Side-chain swaps in a minibinder against EF-hand calcium-binding domain-containing protein 1

The target is EF-hand calcium-binding domain-containing protein 1 from Pectinidae: MESLKAKARSRRKLVDDLHRKSHFGVPEVERLLKMHQKNAGTHGKSDKPKMERQRFADLLYEEFKMTDDVLMDRIFRAFDVDADGYLSDEEWVLGFSTFLKGSLEEKMKYTFKVYDQNADGFISREEMFQFLKNSLVTQQTEEDPDEGIKELVELLLKKMDDDHDSKLSLKDFEQAVQEEPLLLELLGPCLPSRKFTEKFLTLIGCDNRST

The starting minibinder is: MSKEDRKEILRLRKKLLKIQLRYYIYLIEIYSKSGDKDKLKKTIYKLIRNIERLSEVNKYLKR

Backbone model:
């Protein structure tokens, strides 16, 4: 009895904290936490459920029709703030706050984190090439996509790399995207489409309204 | 970066998206013939996202 009451108080505190820290209302936070609980497991001696990378990737496909395994791994790592290889309930809710409802500033920082594979604060020429090549899987066609990809990478560096040798900093990226938001996902789609975003938000907010 | 710089970047991106579009159409044909419904469905989602991105770039370049 006391243990159940203590868990209920702790859950309510968690919900209120996540509501304050995110773009979600209380009912949306409740639904997201319930979804996390259904898809998480217990690892080791901790009673705190955590979500494995493969389960998260399955959810990205199921809910948002994301199909790029390389980018889904990067998205997971962007959500996994403490880099322990699992998503806590807090990382899950706060990650979705940016992913689904983030401001342009929040989305720019998130997207840069997805593309910055080695977390050194820069996107290198090679990282840019590999992300673009990954998103353009080709067979023999009338055009050589590798040459076009190299040309785009060099153009981006020429136009955006003011202060760094052959690398894009977060500052360079943010300046470019603020001037042209179409560049936000320039190295690959790491945010959900509007259609699936709206569908998912309706799903987690449904109980706020008469159905 | 200048307006002309942004257009130059987006024209090249458009070219690459069109190459990708042709490839996804080719894969849809292959996976439809093989009966691999999972890969077919995933490729259709990739195609839809590619078309959305092309549409956005085209709107910008018309301005």

All structures and binding effects described here are computed predictions, not measurements.

The first variant combines Q20M, Y23F, K42Q and Y45Q, and is predicted to fall far below its parent, the starting design, which is retained. In the parent's first helix, Gln20 rests on target Leu136 and Tyr23 on target Val137 to Gln139. In its second, Lys42 and Tyr45 together cover target Tyr61, Lys65 and Thr67. The variant cannot be placed reliably, perhaps because both patches change at once.

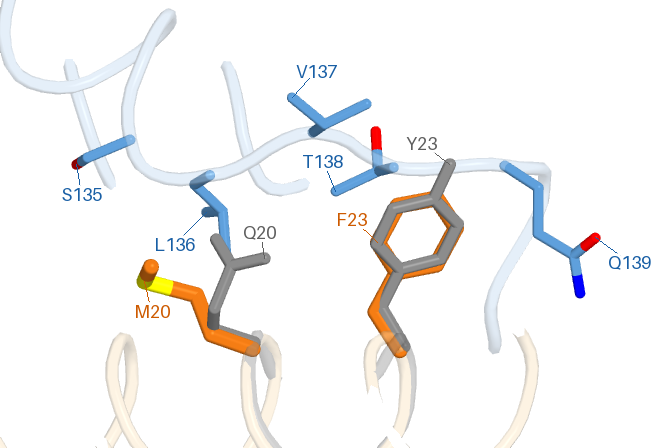
Y23F and Q20M are overlaid on the parent's pose near target Leu136 to Gln139, with old side chains gray, new ones orange and target residues blue. Dashes in these pictures mark polar contacts in a single prediction; a bond that most other predictions lack is treated as absent in the text.

With Q20S, binding is expected to increase greatly. Binder Gln20 leans against target Leu136, whereas serine hydrogen-bonds to that residue's backbone. A short polar side chain may let the helix settle closer to this loop. The binder also gains contacts with target Val137 and Thr67, although its Arg53 loses a backbone hydrogen bond to target Glu185. This variant becomes the parent.

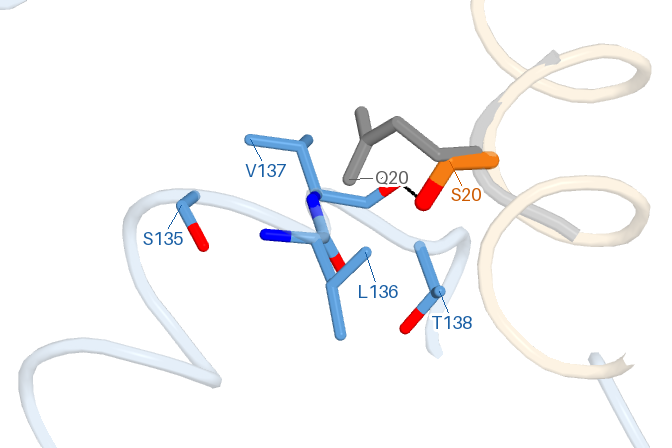
Q20S is shown beside target Ser135 to Thr138.

The binder with I9L, L16A, Y24I and R53K is predicted to bind far less avidly than the parent. Binder Ile9 and Leu16 normally cover a leucine-rich target surface, while Tyr24 meets target Val137 and Arg53 pairs with target Glu185. Alanine could leave a hydrophobic gap, but the variant has no dependable pose and no swap can be singled out.

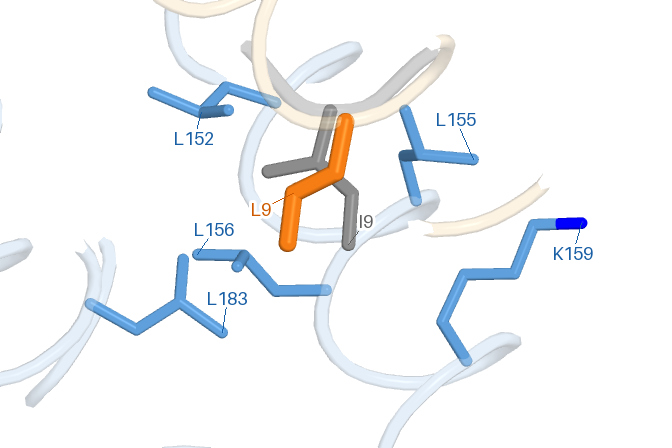
I9L is shown with target Leu155, Leu156 and Lys159.

Carrying R6I, E8W, L10I and L16F, the binder is computed to underperform the parent. Its Ile6 loses target Glu179, its Ile10 loses target Glu180, and its Phe16 exchanges target Leu152 for Ile149. Binder Trp8 stays on target Leu155. Removing a positive charge beside two glutamates is one plausible cost, though the swaps are not separated.

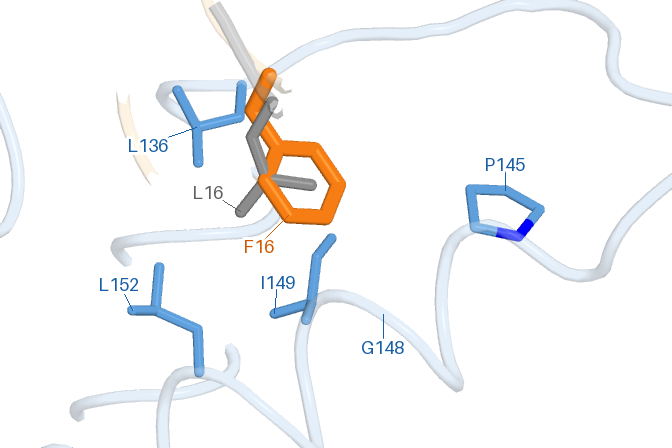
L16F is shown among target Leu136, Gly148, Ile149 and Leu152.

Once E8M, L12R, Y24F and R53K are introduced, binding is expected to decrease sharply. The parent's Leu12 lies against target Glu151 and Leu152, so arginine might gain an acidic partner but would bring charge onto a partly hydrophobic site. No trustworthy binding geometry emerges, leaving the contribution of each swap unresolved.

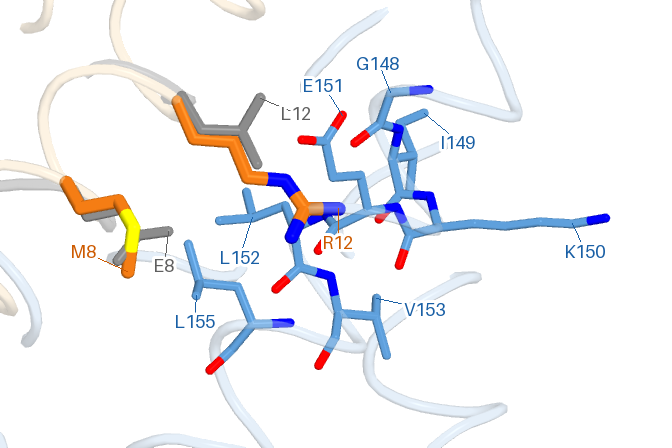
L12R and E8M are overlaid on the parent's pose near target Glu151, Leu152 and Leu155.

The variant with L10F, S20N, K46R and E56K should, by prediction, bind less avidly than the parent. Binder Phe10 adds target Leu183, and Asn20 bonds to the target backbone at Ser135 and Val137 instead of Leu136. Binder Arg46 and Lys56 keep their predecessors' partners, target Thr67 and Leu182. These contacts do not readily explain the decline.

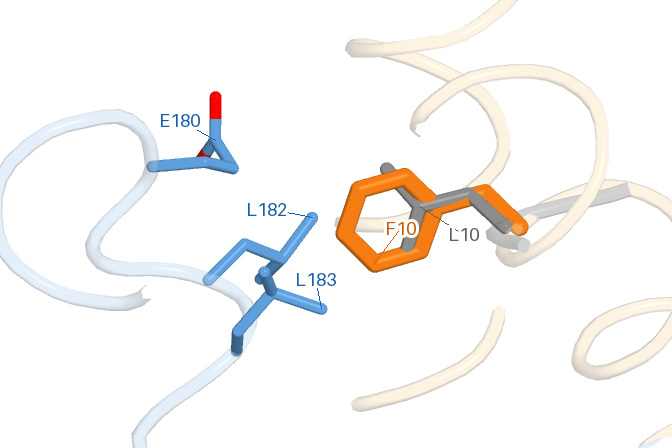
L10F is shown against target Glu180, Leu182 and Leu183.

Assessed with R53Y alone, the binder is predicted to outperform the parent. The salt bridge from binder Arg53 to target Glu185 gives way to a hydrogen bond from tyrosine to the backbone of target Leu182. Binder Ile9 and Leu10 also gain target Leu186 and Leu183, respectively, suggesting that better hydrophobic seating outweighs the lost charge pair. The swap is carried forward.

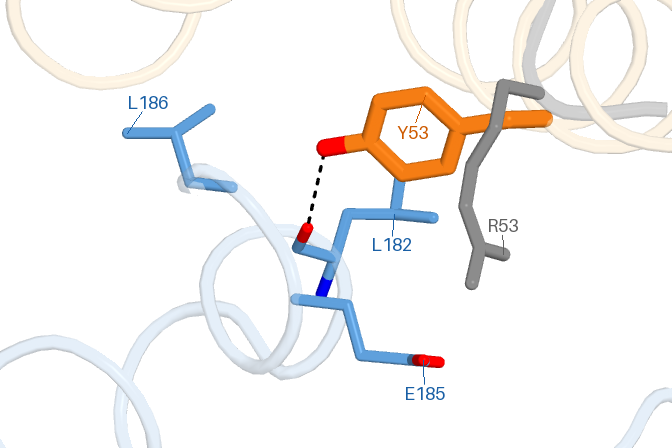
R53Y is shown near target Leu182, Glu185 and Leu186.

With Y23M, binding is expected to stay about level. The binder's tyrosine spans target Val137, Thr138 and Gln139, whereas methionine reaches Thr141, and binder Tyr24 gains a hydrogen bond to the backbone of target Ser135. This loop appears to accept either arrangement. The parent keeps Tyr23.

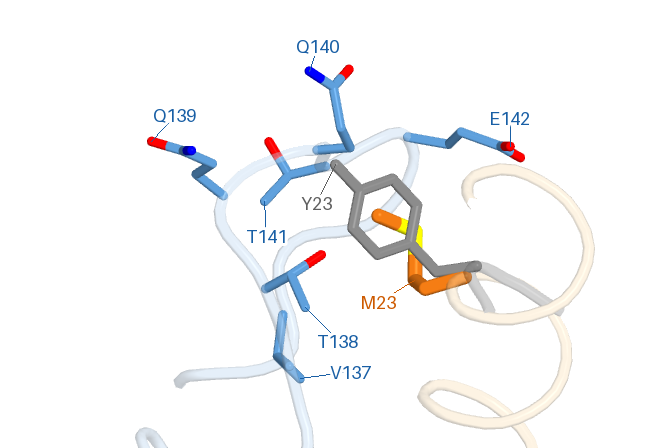
Y23M is shown along target Val137 to Glu142.

The L16W binder is predicted to hold the target less avidly than the parent. Leucine fits among target Leu136, Gly148, Ile149 and Leu152. Tryptophan keeps the first two but trades the others for Thr138 and Pro145, while binder Ile9 loses target Leu186. The indole is probably too bulky for the recess that leucine occupies.

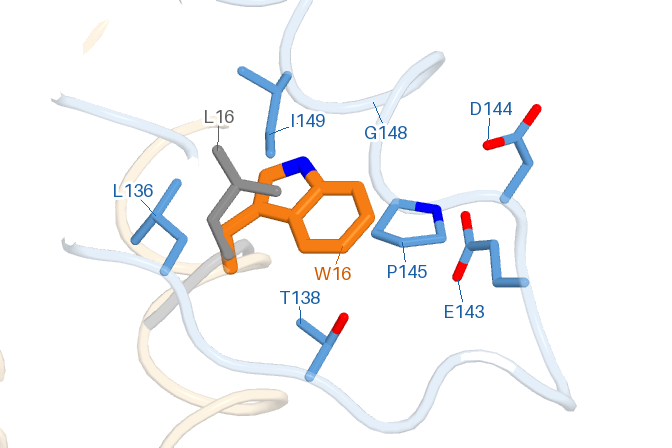
L16W is shown with target Leu136, Thr138, Pro145 and Gly148.

With Y60L, the modelled binder underperforms the parent. Both side chains lie against target Glu180 and Leu182, so the partners alone offer no explanation. A broad ring with a polar tip may suit this mixed acidic and hydrophobic surface better than leucine does.

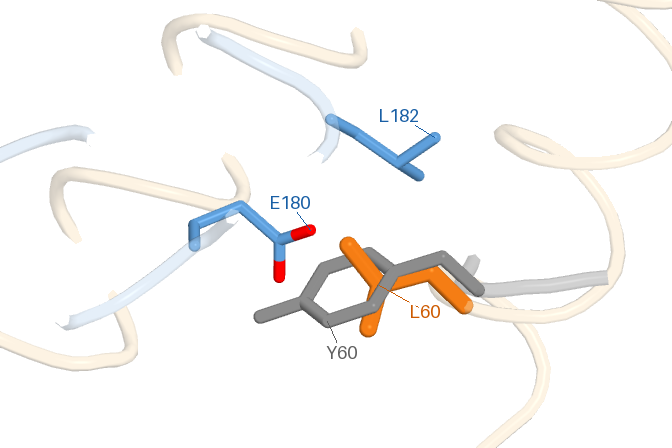
Y60L is shown beside target Glu180 and Leu182.

When Y24N is introduced, expected binding remains close to the parent's. Binder Tyr24 touches target Val137, whereas asparagine finds no lasting partner, and neighbouring binder Tyr23 shifts from target Gln139 to Gln140. The ring at position 24 therefore seems to contribute little. The parent is unchanged.

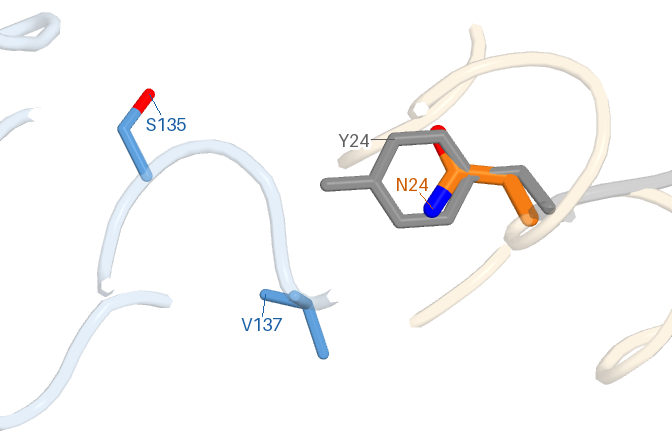
Y24N is shown near target Ser135 and Val137.

The binder with M1W is computed to bind less avidly than the parent. Tryptophan preserves methionine's contacts with target Met160 and Ala176 and adds Leu183, but the backbone hydrogen bond to target Glu179 disappears. Accommodating the rigid ring may pull the binder's terminus out of position.

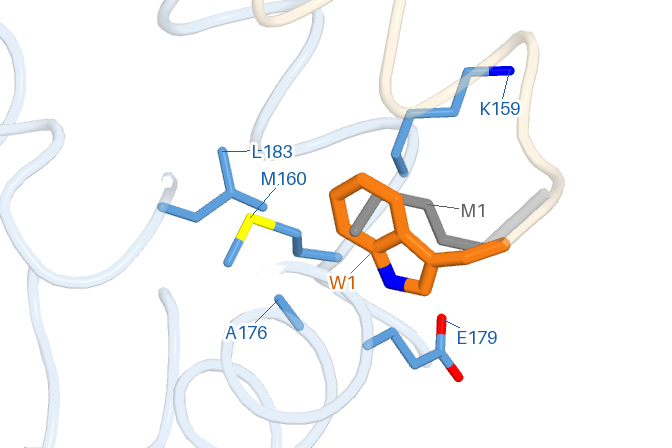
M1W is shown among target Met160, Ala176, Glu179 and Leu183.

Combining L10F, R13Y, Y24L and K59A gives a binder predicted to outperform the parent. Its Phe10 keeps target Leu182 and Leu183 and adds Glu180. Its Tyr13 lies on target Leu136 and Leu186, giving up arginine's hydrogen bonds and contacts with target Leu132 and Leu152. Binder Leu24 still meets target Val137, and position 59 remains out of steady contact. Aromatic packing on leucines may explain the gain, but no swap is isolated, and L10F also appears in an earlier, poorer variant. All four pass into the new parent.

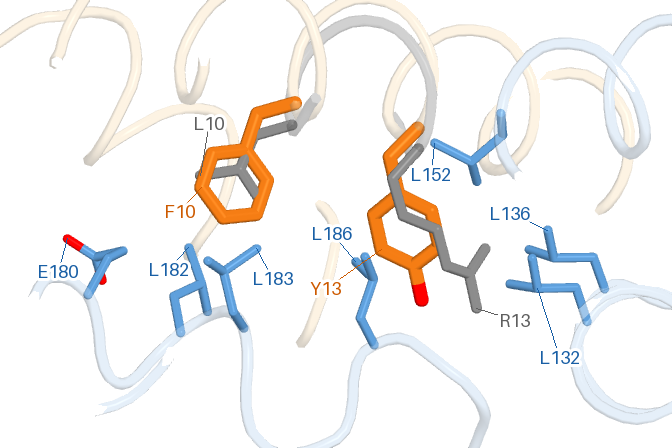
R13Y and L10F are shown with target Leu136, Leu182, Leu183 and Leu186.

With F10M, R49K, E56D and V57T, binding is expected to decrease. Binder Met10 retains target Leu182 and Leu183 but loses Glu180. Binder Lys49 stays on target Pro189 and Asp56 on target Leu182, which binder Thr57, like valine, only grazes. Loss of the ring is a possible cause, although the other swaps may matter without changing partners.

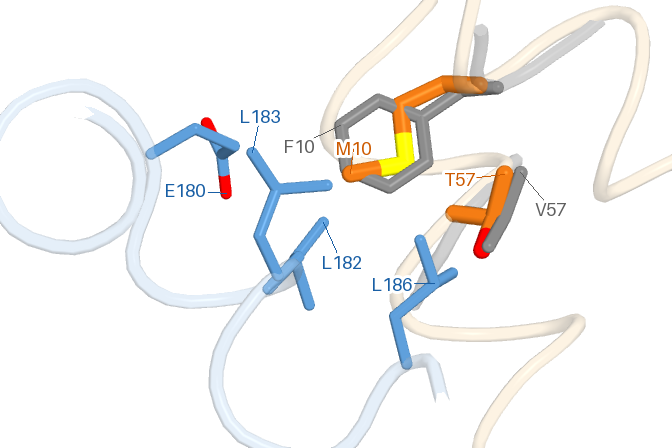
F10M and V57T are shown near target Glu180, Leu182 and Leu183.

The binder bearing I9M, Y23T, L24I and E56N is predicted to bind much less avidly than the parent. Its Met9 keeps target Leu156 but leaves Leu155 and Lys159 for Leu183 and Leu186. Its Thr23 only brushes the target loop, and neither it nor Ile24 holds target Val137, while Asn56 stays on target Leu182. Since positions 23 and 24 each tolerate an earlier single swap, the damage may come from loosening both together or from the shift at position 9.

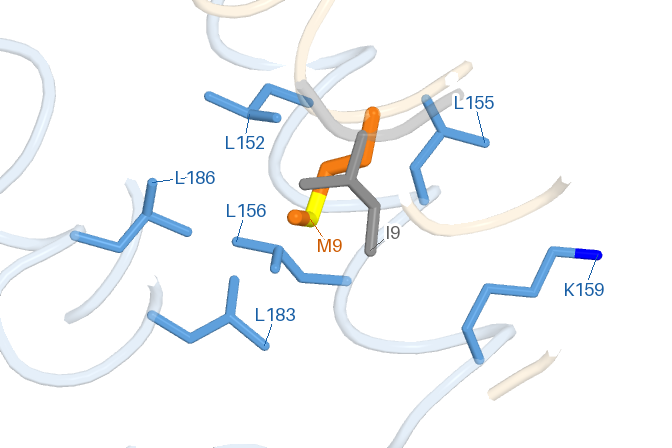
I9M is shown among target Leu155, Leu156, Leu183 and Leu186.

Assessed with D5V, F10A, Y53E and E56R, the binder falls below the parent in predicted binding. Its Val5 cannot form aspartate's salt bridge to target Lys159, and its Ala10 and Arg56 scarcely reach target Leu182. Binder Tyr53 makes only glancing contact in this parent, and glutamate makes none that persists. Lost charge pairing and hydrophobic cover could both contribute.

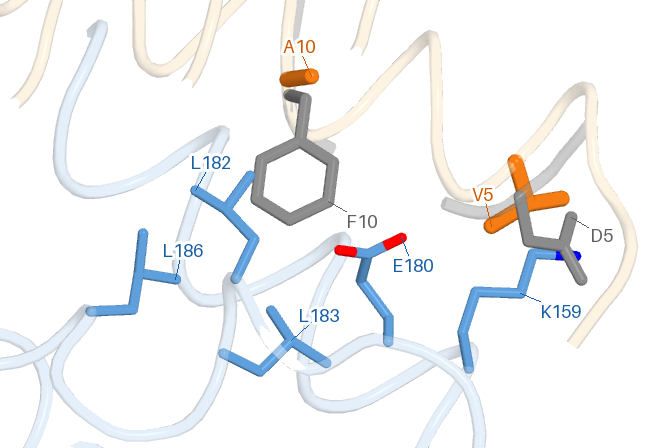
F10A and D5V are shown with target Lys159, Leu182 and Leu183.

Once Y45F is made, binding is expected to remain roughly level, and the parent is retained. Phenylalanine covers target Tyr61, Lys65 and Thr67 just as tyrosine does, suggesting that the hydroxyl is dispensable. A new salt bridge between binder Arg63 and target Glu180 brings no evident net benefit.

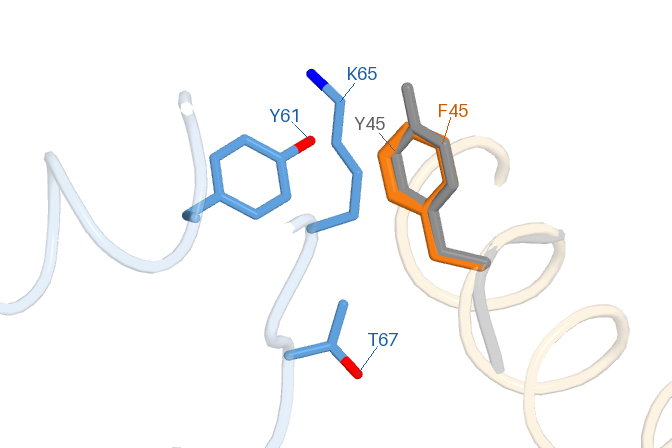
Y45F is shown against target Tyr61, Lys65 and Thr67.

The best design carries L10F, R13Y, Q20S, Y24L, R53Y and K59A, and is predicted to bind far better than the start, with a confidently modelled interface: MSKEDRKEIFRLYKKLLKISLRYLIYLIEIYSKSGDKDKLKKTIYKLIRNIEYLSEVNAYLKR

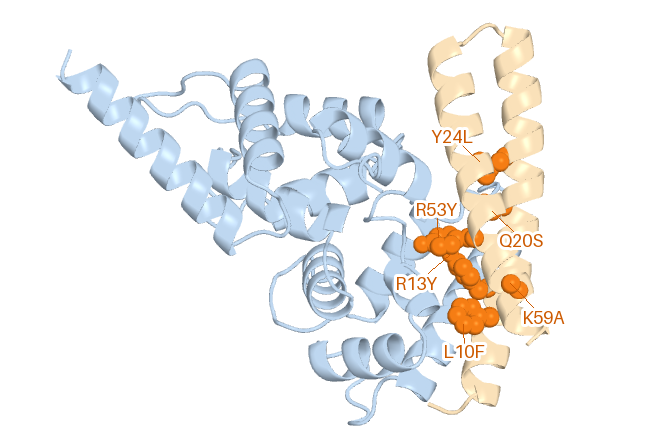
The final complex shows the target in pale blue and the binder in pale orange, with side chains that differ from the start as orange spheres.

The predictions favor a binder whose first helix lays a hydrophobic face across target Leu136, Leu152, Leu155, Leu156, Leu182, Leu183 and Leu186. That face does best with isoleucine at 9, leucine at 12 and 16, and aromatic rings at 10 and 13, although most of this evidence comes from combined swaps. Single swaps most clearly support a small hydrogen-bonding serine at binder position 20, facing the backbone of the target's Leu136 and Val137 loop, and tyrosines at 53 and 60, near target Leu182.

Around this core, the favored design keeps its flexible Met1, pairs its Asp5 and Glu8 with target Lys159 and its Arg6 with target Glu179, and sets a ring at 45 and a hydrogen-bonding Lys46 against target Thr67. Binder positions 23 and 24 allow some variation individually, and 45 accepts tyrosine or phenylalanine. The predictions disfavor tryptophan at 1 or 16, leucine at 60, and combinations that cut the hydrophobic face back to alanine or place arginine at 12.